# Reshaping a nanobody against a Pseudonocardia PASTA domain

The target is a PASTA domain-containing protein from an unclassified Pseudonocardia, possibly just one domain of it: MAEPTPIAAAPVATSWTMPNLVGTGLQDAQDAIQTLTSYGIAITKSHDATGAGRRQILDRDWKVCDQNVSPGATITSGTLIDFGAAKLSESC

The starting nanobody: EVQLVESGGGLVQAGGSLRLSCAASGFTGSIFKMTWYRQAPGKEREWVAAIDKGGITSYADSVKGRFTISRDNSKNTVYLQMNSLKPEDTAVYYCNVLVITVPEPGKYYWGQGTQVTVSS

Structure prediction before any mutation:
Amino acid sequence: MAEPTPIAAAPVATSWTMPNLVGTGLQDAQDAIQTLTSYGIAITKSHDATGAGRRQILDRDWKVCDQNVSPGATITSGTLIDFGAAKLSESC
Amino acid sequence: EVQLVESGGGLVQAGGSLRLSCAASGFTGSIFKMTWYRQAPGKEREWVAAIDKGGITSYADSVKGRFTISRDNSKNTVYLQMNSLKPEDTAVYYCNVLVITVPEPGKYYWGQGTQVTVSS
């Protein structure tokens, strides 16, 4: 009696291509990284791009001005991603 | 270039159902998130439901259990199945998509809206 063939797991990506998230809402940017990596990168960081040192407590109130990882670069589960953010009403 | 075409709106009696569609075309890159908003006369536009590329859905409390968002990736189309409609659901419903690309920055696009009217 042949044992059932195990269903091969879909290849699990261990690296991904960094998208360009400048101009998106901060919450959408975090969600995009989580979805792209299937939560291989579950946490992204942010800082106040204006230099005022404000914390981004409600991500939906902020937009991405810059990202420490260039678009097109390879990211992995160990990559630290940090978004510079400003309030929706501010200029980057 | 990017075009969003909403359809499926109309007049329906309370308790009835409608299915809205939003078909996206002309984009470069990947549609990451598709969202329905609505705006009733005299009120601010409000978020209704969203579905992301990974299939994760979310709903406003006012529509949970009555509305279902889904997407058909082969047609780049998002649907909003609206059941148990109430007069309070009367609004123009707007489709919004976030397209994420490399190397160009991601962009949000809006449809023109489709009217839903629920009579008592």
């Amino acid at each position: 009696m042949a044992e059932p063939t195990p269903i091969a797991a879909a290849p699990v990506a261990t690296s991904w291509t960094m998208p360009n998230l400048v101009g998106t809402g901060l919450q959408d940017a975090q969600d995009a990284i989580q979805t792209l990596t299937s939560y291989g990168i579950a946490i992204t960081k942010s800082h106040d791009a204006t230099g005022a040192g404000r914390r981004q407590i409600l991500d939906r109130d902020w937009k991405v001005c810059d990202q420490n990882v260039s678009p097109g670069a390879t990211i992995t589960s160990g990559t630290l991603i940090d978004f510079g953010a400003a309030k929706l009403s501010e200029s980057c | 270039e990017v075009q969003l075409v909403e359809s499926g709106g109309g007049l329906v009696q309370a308790g009835g159902s409608l299915r809205l569609s939003c078909a996206a075309s002309g984009f470069t890159g990947s549609i990451f998130k598709m969202t329905w908003y609505r705006q009733a006369p005299g009120k601010e536009r409000e978020w209704v439901a969203a579905i992301d590329k990974g299939g994760i859905t979310s709903y406003a409390d006012s529509v949970k259990g009555r509305f279902t968002i889904s997407r058909d990736n082969s047609k780049n189309t998002v649907y909003l199945q609206m059941n148990s409609l109430k007069p309070e659901d009367t609004a123009v419903y707007y489709c919004n998509v976030l397209v994420i690309t490399v190397p160009e920055p991601g962009k949000y696009y809006w449809g023109q809206g489709t009217q839903v009217t629920v009579s008592s």

The target site has a loop running from P19 to G25, a helical face carrying D28, D31, A32 and T35, and an outer rim that includes T17, R60 and P71. The nanobody meets the loop with CDR3, while F32 and K33 of CDR1 face the helix. Numbering is sequential along each chain, with no antibody scheme.

Every structure here comes from a model, and every binding effect is predicted from it rather than measured. Each round makes substitutions in the current lead, initially the starting nanobody, and is compared with that lead.

## Round 1: F32K/K53H/V102T

With F32K/K53H/V102T, predicted affinity falls sharply, and the model cannot place the nanobody reliably. In the lead, F32 lies against target D31, A32 and T35, V102 meets target P19 and P71, and K53 in CDR2 only grazes target T35. Making two nonpolar contact residues more polar could be costly, though their effects cannot be separated.

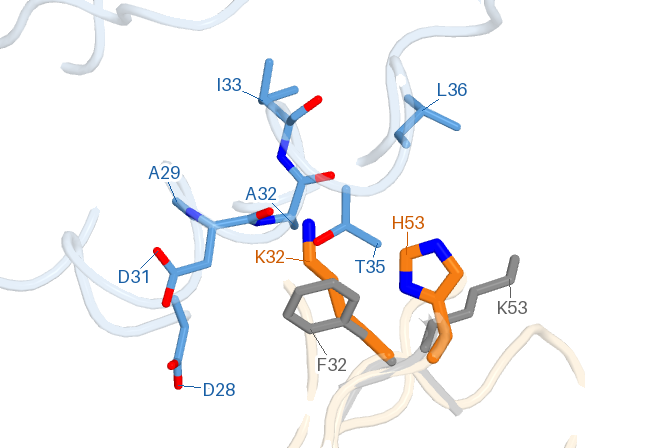
F32K/K53H laid onto the earlier pose near target D31, A32 and T35, with old side chains gray, new ones orange and target residues blue. Dashes in these pictures mark polar contacts in a single prediction; only those that persist from model to model count as bonds in the text.

## Round 2: V102Y/P103I/Y108V

V102Y/P103I/Y108V comes out far behind in the prediction, without a dependable binding mode. All three sit in CDR3. The lead's P103 hydrogen-bonds through its backbone to target N20, while Y108 rests against target T24 and D28 and hydrogen-bonds to D28 and the G25 backbone. Valine lacks that reach and polar tip, although the other substitutions may also contribute.

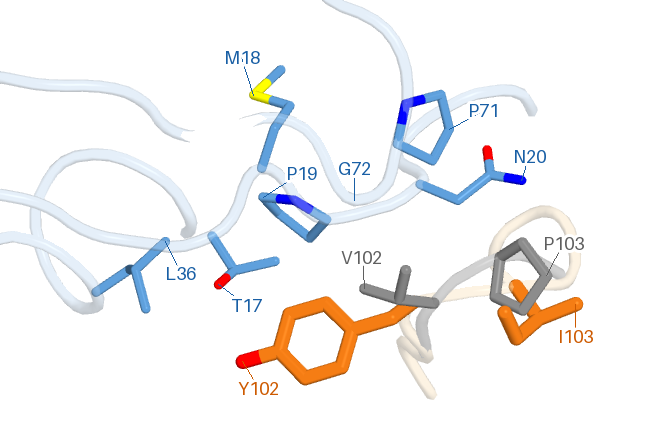
V102Y/P103I near target P19, N20 and P71.

## Round 3: G106R

G106R is expected to hurt badly, leaving the docking uncertain. In the lead, G106 makes a backbone-to-backbone hydrogen bond with target N20. Glycine allows close approach and unusual backbone angles, so arginine may crowd the target loop or distort CDR3.

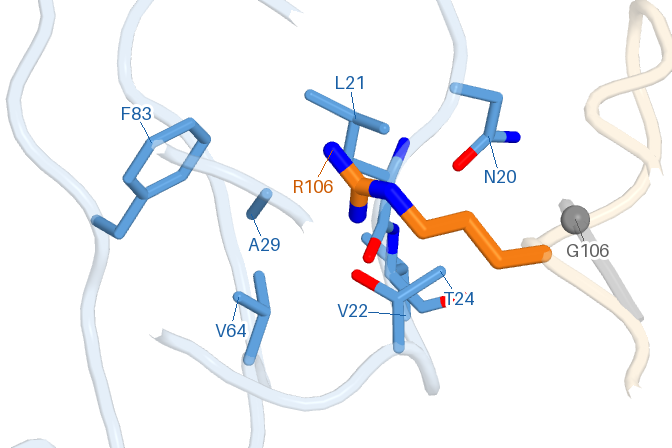
G106R laid onto the earlier pose near target N20, V22 and T24.

## Round 4: G54W/L98R/V102Y

The modelled interface deteriorates severely with G54W/L98R/V102Y, and no reliable arrangement emerges. Originally, G54 in CDR2 skims target T35, L98 in CDR3 leans on target D28, and V102 contacts target prolines. Arginine might seem a natural partner for D28, but all three replacements add bulk, and any could disrupt the fit.

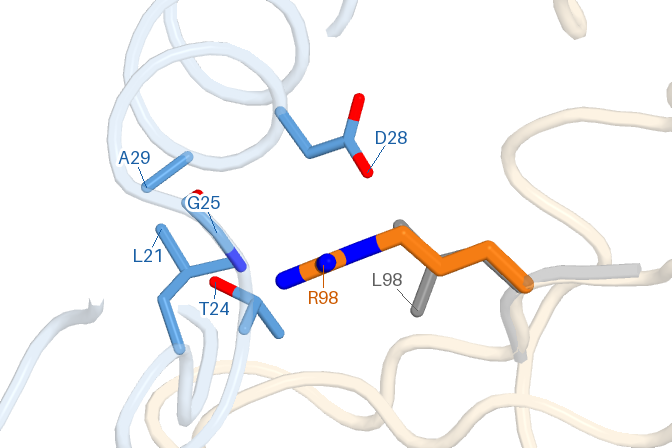
L98R laid onto the earlier pose near target L21, T24 and D28.

## Round 5: D52E

Predicted affinity rises with D52E, which becomes the current lead. D52 in CDR2 hardly reaches target T35. Glutamate, one methylene longer, hydrogen-bonds to it and lies against target D31.

That brings like charges together, but the nanobody's K33, already paired with target D28, now also forms a salt bridge with D31, which may offset the repulsion. Framework W47 gains contact with target R60, and V102 trades target P71 for T17.

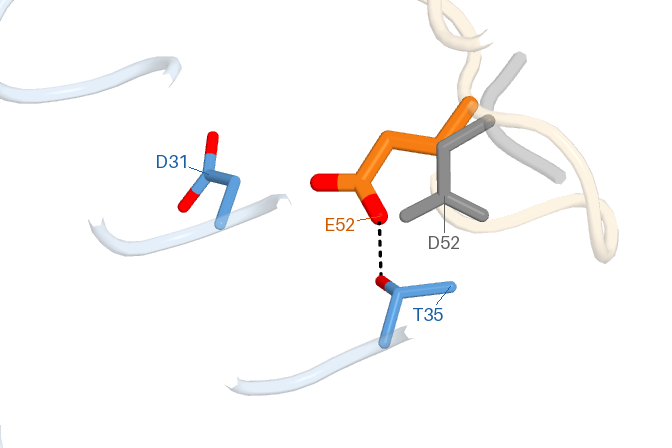
D52E beside target D31 and T35.

## Round 6: F32Y/K33R/S58Y

F32Y/K33R/S58Y lands far behind in the prediction, with no trustworthy placement. It adds a hydroxyl to the ring facing the target helix, reshapes the positive charge bridging target D28 and D31, and enlarges a CDR2 serine that brushes target R60. The first two look conservative, but a snug site may not accommodate them.

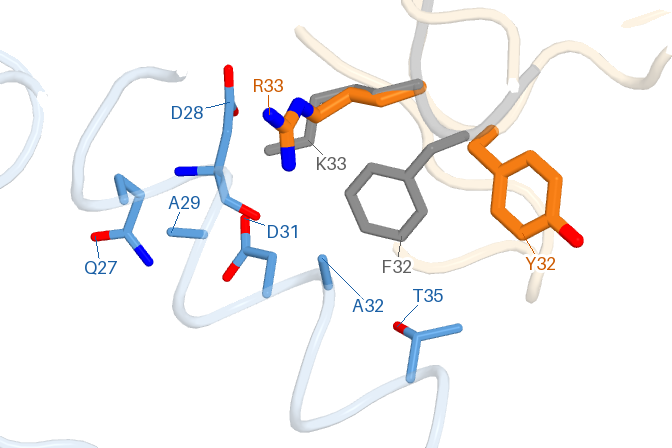
F32Y/K33R laid onto the earlier pose near target D28, D31, A32 and T35.

## Round 7: E52Q/I100Q/P105S

With E52Q/I100Q/P105S, predicted affinity drops steeply and the nanobody docks differently. Q52 leaves target D31 and T35 for glancing contact with target A49, D66 and C92. In CDR3, I100 had nestled against target P19 and L21, and P105 against target N20; neither replacement keeps a consistent contact. Any benefit from removing the charge at 52 is lost in this combination.

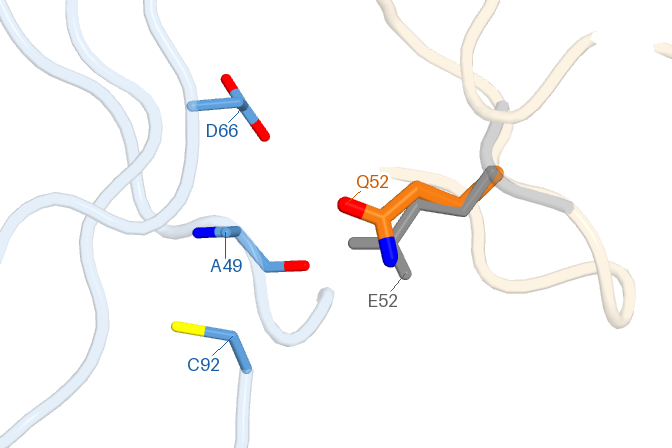
E52Q near target A49, D66 and C92, with the old binder laid onto the new pose.

## Round 8: Y108K

Y108K is expected to hurt greatly, and the model finds no convincing complex. Lysine could in principle pair with target D28, but it cannot reproduce tyrosine's flat ring against target T24. That shape, together with hydrogen bonds to target G25 and D28, appears to matter more than complementary charge.

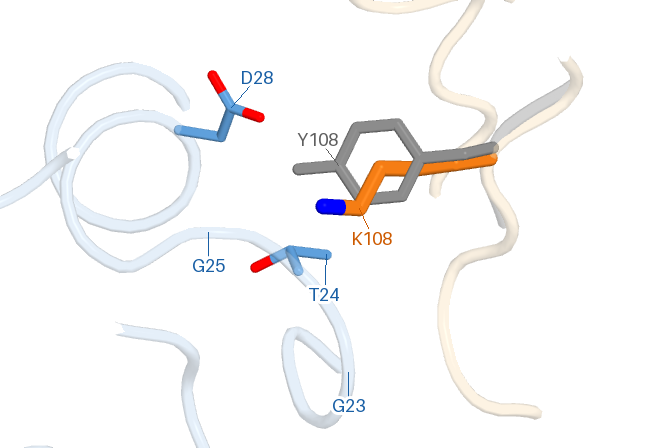
Y108K near target T24, G25 and D28.

## Round 9: F32Y/I100S/Y108F

The modelled interface deteriorates drastically under F32Y/I100S/Y108F, and the binding mode becomes unclear. Position 32 gains a hydroxyl by the target helix, position 100 loses the bulk that covered target P19 and L21, and position 108 loses its hydrogen-bonding hydroxyl. Each is a plausible liability, and this round cannot rank them.

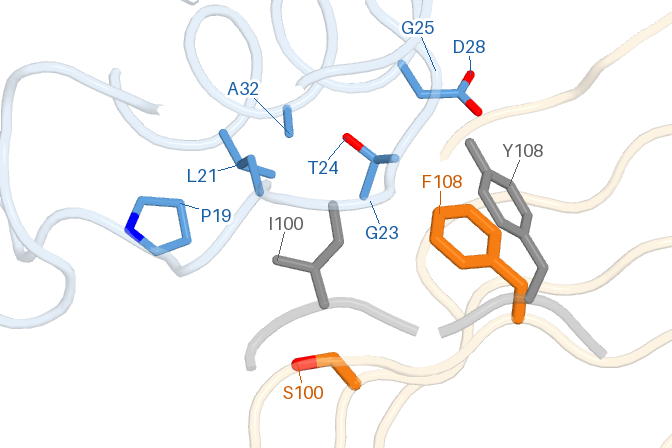
Y108F/I100S laid onto the earlier pose near target P19, L21, G25 and D28.

## Round 10: G106Y

G106Y sends predicted affinity far down, again with uncertain docking. Both an aromatic and a charged side chain have now fared poorly in place of the glycine that bonds to target N20. This suggests a constraint of space or backbone shape.

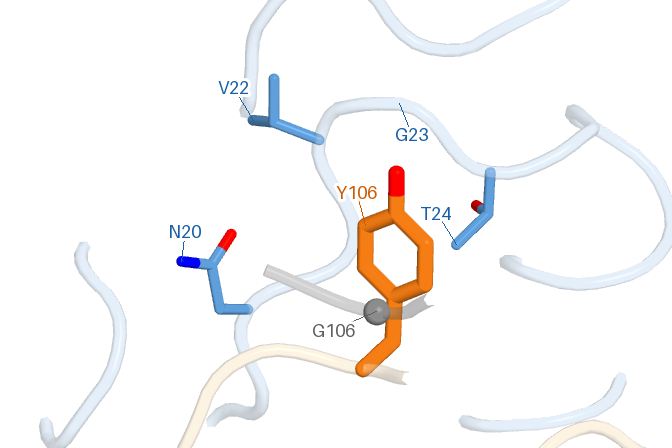
G106Y near target N20, V22 and T24.

## Round 11: E104I

E104I comes out behind in the prediction. Both glutamate and isoleucine make only marginal contact with target N20, so the hydrophobic replacement gains nothing evident. The nanobody's V102 also loses contact with target T17, hinting at an indirect shift in CDR3.

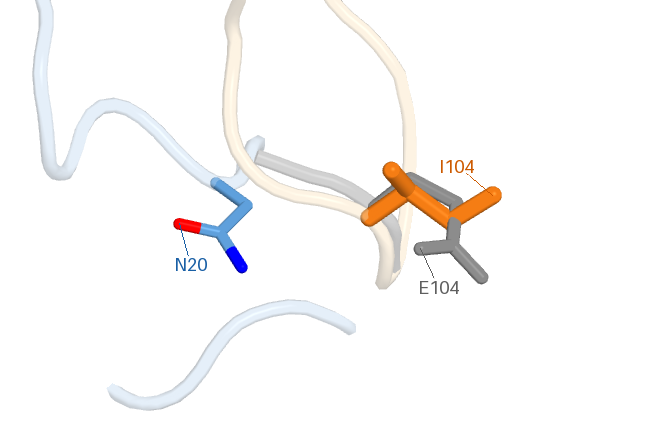
E104I beside target N20.

## Round 12: I100K

Predicted affinity plunges with I100K, and the nanobody has no well-defined position. Isoleucine suits the nonpolar patch formed by target P19 and L21, where lysine would probably have to bury an unpaired charge. This single substitution also makes the polar replacements at 100 likelier suspects in rounds 7 and 9.

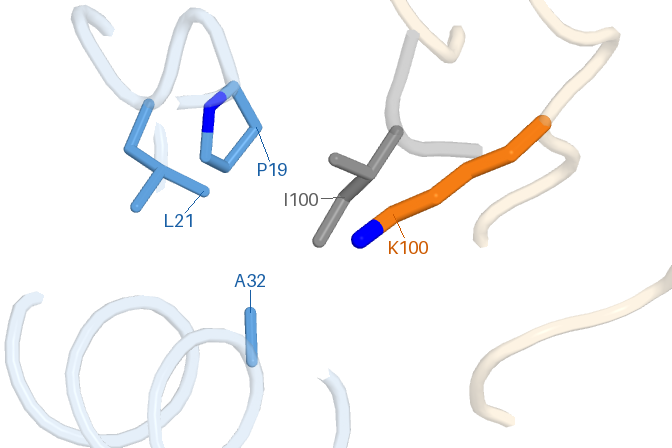
I100K laid onto the earlier pose near target P19, L21 and A32.

## Round 13: V102W

V102W is expected to hurt. Valine sits against target T17 and P19, whereas tryptophan reaches target P71 and G72. Meanwhile, the nanobody's I100 loses target P19, and T101 loses its backbone hydrogen bond with target N20. The large ring seems to find new surface by pulling its neighbors off the target loop.

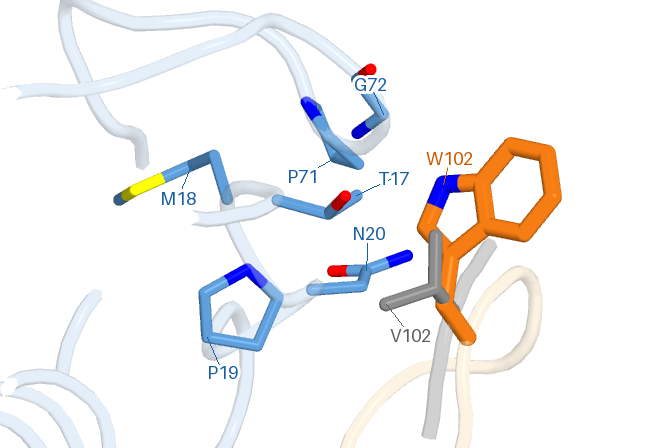
V102W among target T17, P19, P71 and G72.

## Round 14: F32H

The modelled interface deteriorates substantially with F32H. Histidine keeps contact with target A32 and T35 but loses D31. In CDR3, I100 parts from target P19 and V102 from target T17. A smaller, more polar ring apparently seats less well on the helix, with effects that spread across the site.

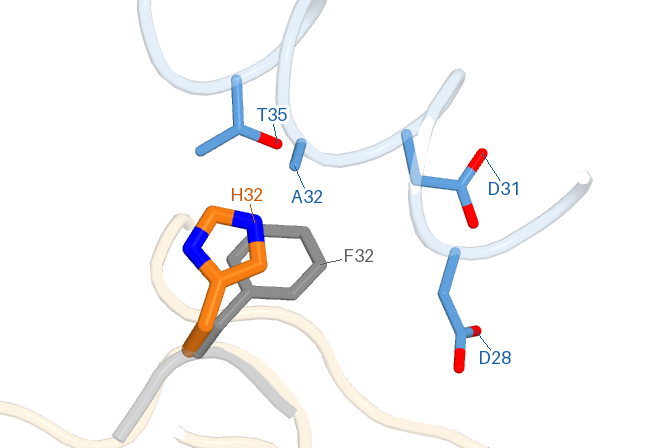
F32H against target D31, A32 and T35.

## Round 15: P103R

P103R comes out ahead in the prediction and joins D52E in the current lead. Proline's backbone hydrogen bond to target N20 disappears, and arginine only brushes that residue. The nanobody's G106 gains a backbone-to-backbone hydrogen bond with target V22, perhaps because removing proline lets CDR3 relax.

There are other losses: K33's salt bridge to target D31, W47's contact with target R60 and V102's with target P19. The contacts alone therefore do not explain the gain.

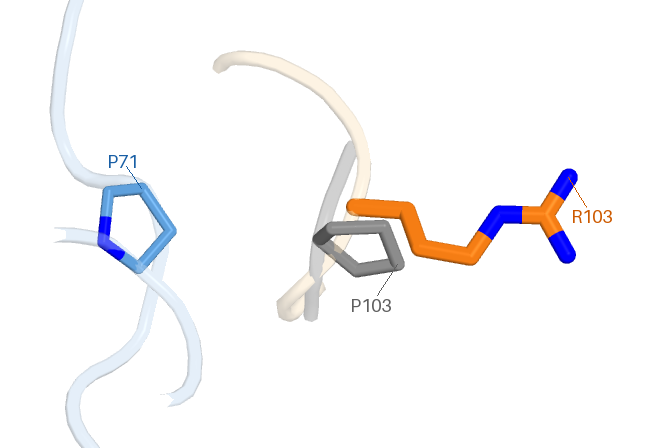
P103R with target P71.

## Round 16: K53I

K53I leaves predicted affinity about level, so the lead stays. Lysine has no lasting target contact here, and isoleucine just skims target T35. This CDR2 position seems too peripheral for the swap to matter much.

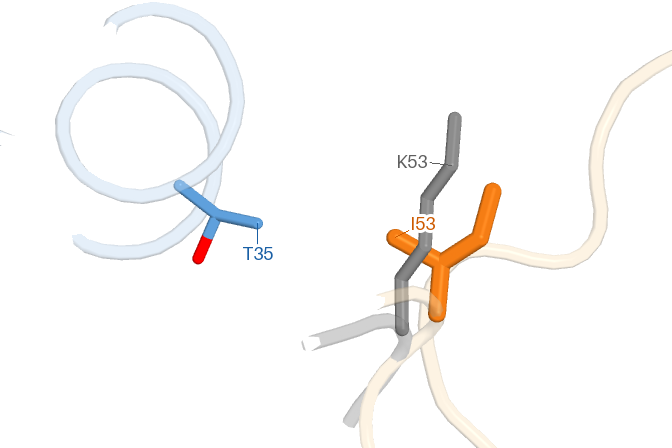
K53I near target T35.

## Round 17: V102I

The prediction is essentially unchanged by V102I, which is not kept. Isoleucine touches target T17 and P71, as valine does in the current lead. Unlike tryptophan's bulk, one extra carbon appears easy to accommodate.

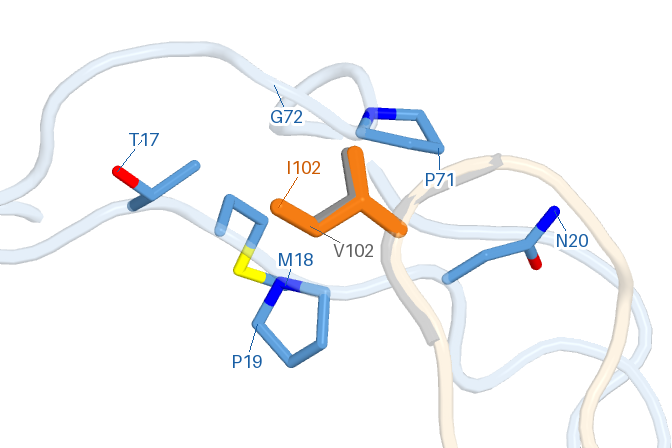
V102I near target T17 and P71.

## Round 18: G29S/K53I/K107Q

With G29S/K53I/K107Q, the modelled interface improves, and all three are carried forward. Neither position 29 in CDR1 nor 107 in CDR3 engages the target consistently, before or after, and I53 only grazes target T35. Yet the nanobody's K33 regains its salt bridge with target D31, and W47 returns to target R60.

The effect is probably indirect, perhaps through loop shape or reduced positive charge. K53I was neutral alone, and no single substitution can be credited.

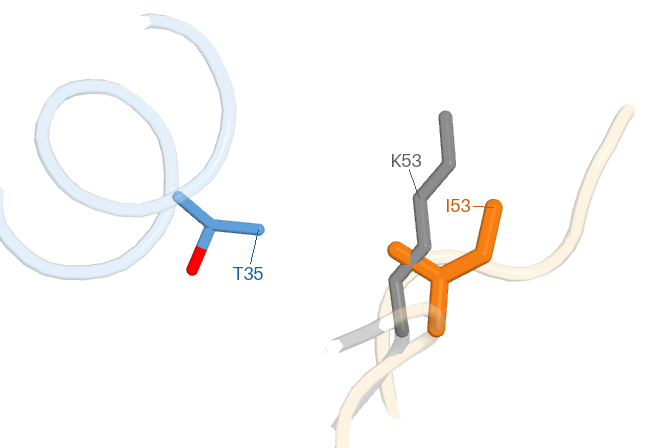
K53I beside target T35.

## What this target wants from a binder

The best design overall carries G29S/D52E/K53I/P103R/K107Q. It comes out far ahead of the start in the prediction, with a confidently modelled interface.

Its sequence: EVQLVESGGGLVQAGGSLRLSCAASGFTSSIFKMTWYRQAPGKEREWVAAIEIGGITSYADSVKGRFTISRDNSKNTVYLQMNSLKPEDTAVYYCNVLVITVREPGQYYWGQGTQVTVSS

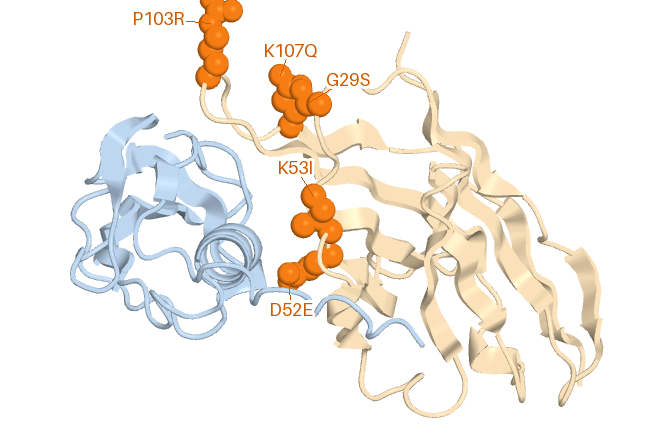
The final complex, with the target pale blue, the binder pale orange and side chains that differ from the start as orange spheres.

Along the target helix, the predictions favor a nonpolar aromatic ring at binder position 32 and lysine at 33 to bridge target D28 and D31. Glutamate at 52 supplies the reach to hydrogen-bond with target T35. The binder's L98 and W47 add contact with target D28 and R60, respectively.

Along the target loop, they favor a branched hydrophobe at 100 against target P19 and L21, and valine or isoleucine at 102. The backbones of binder T101 and G106 pair with target N20 and V22, while tyrosine at 108 both fits against the target and hydrogen-bonds to it.

The predictions argue against lysine at 100 or 108, histidine at 32, tryptophan at 102, isoleucine at 104 and large side chains at 106. They favor preserving the central contacts and making adjustments around them, such as a longer acid at 52 or arginine in place of proline at 103.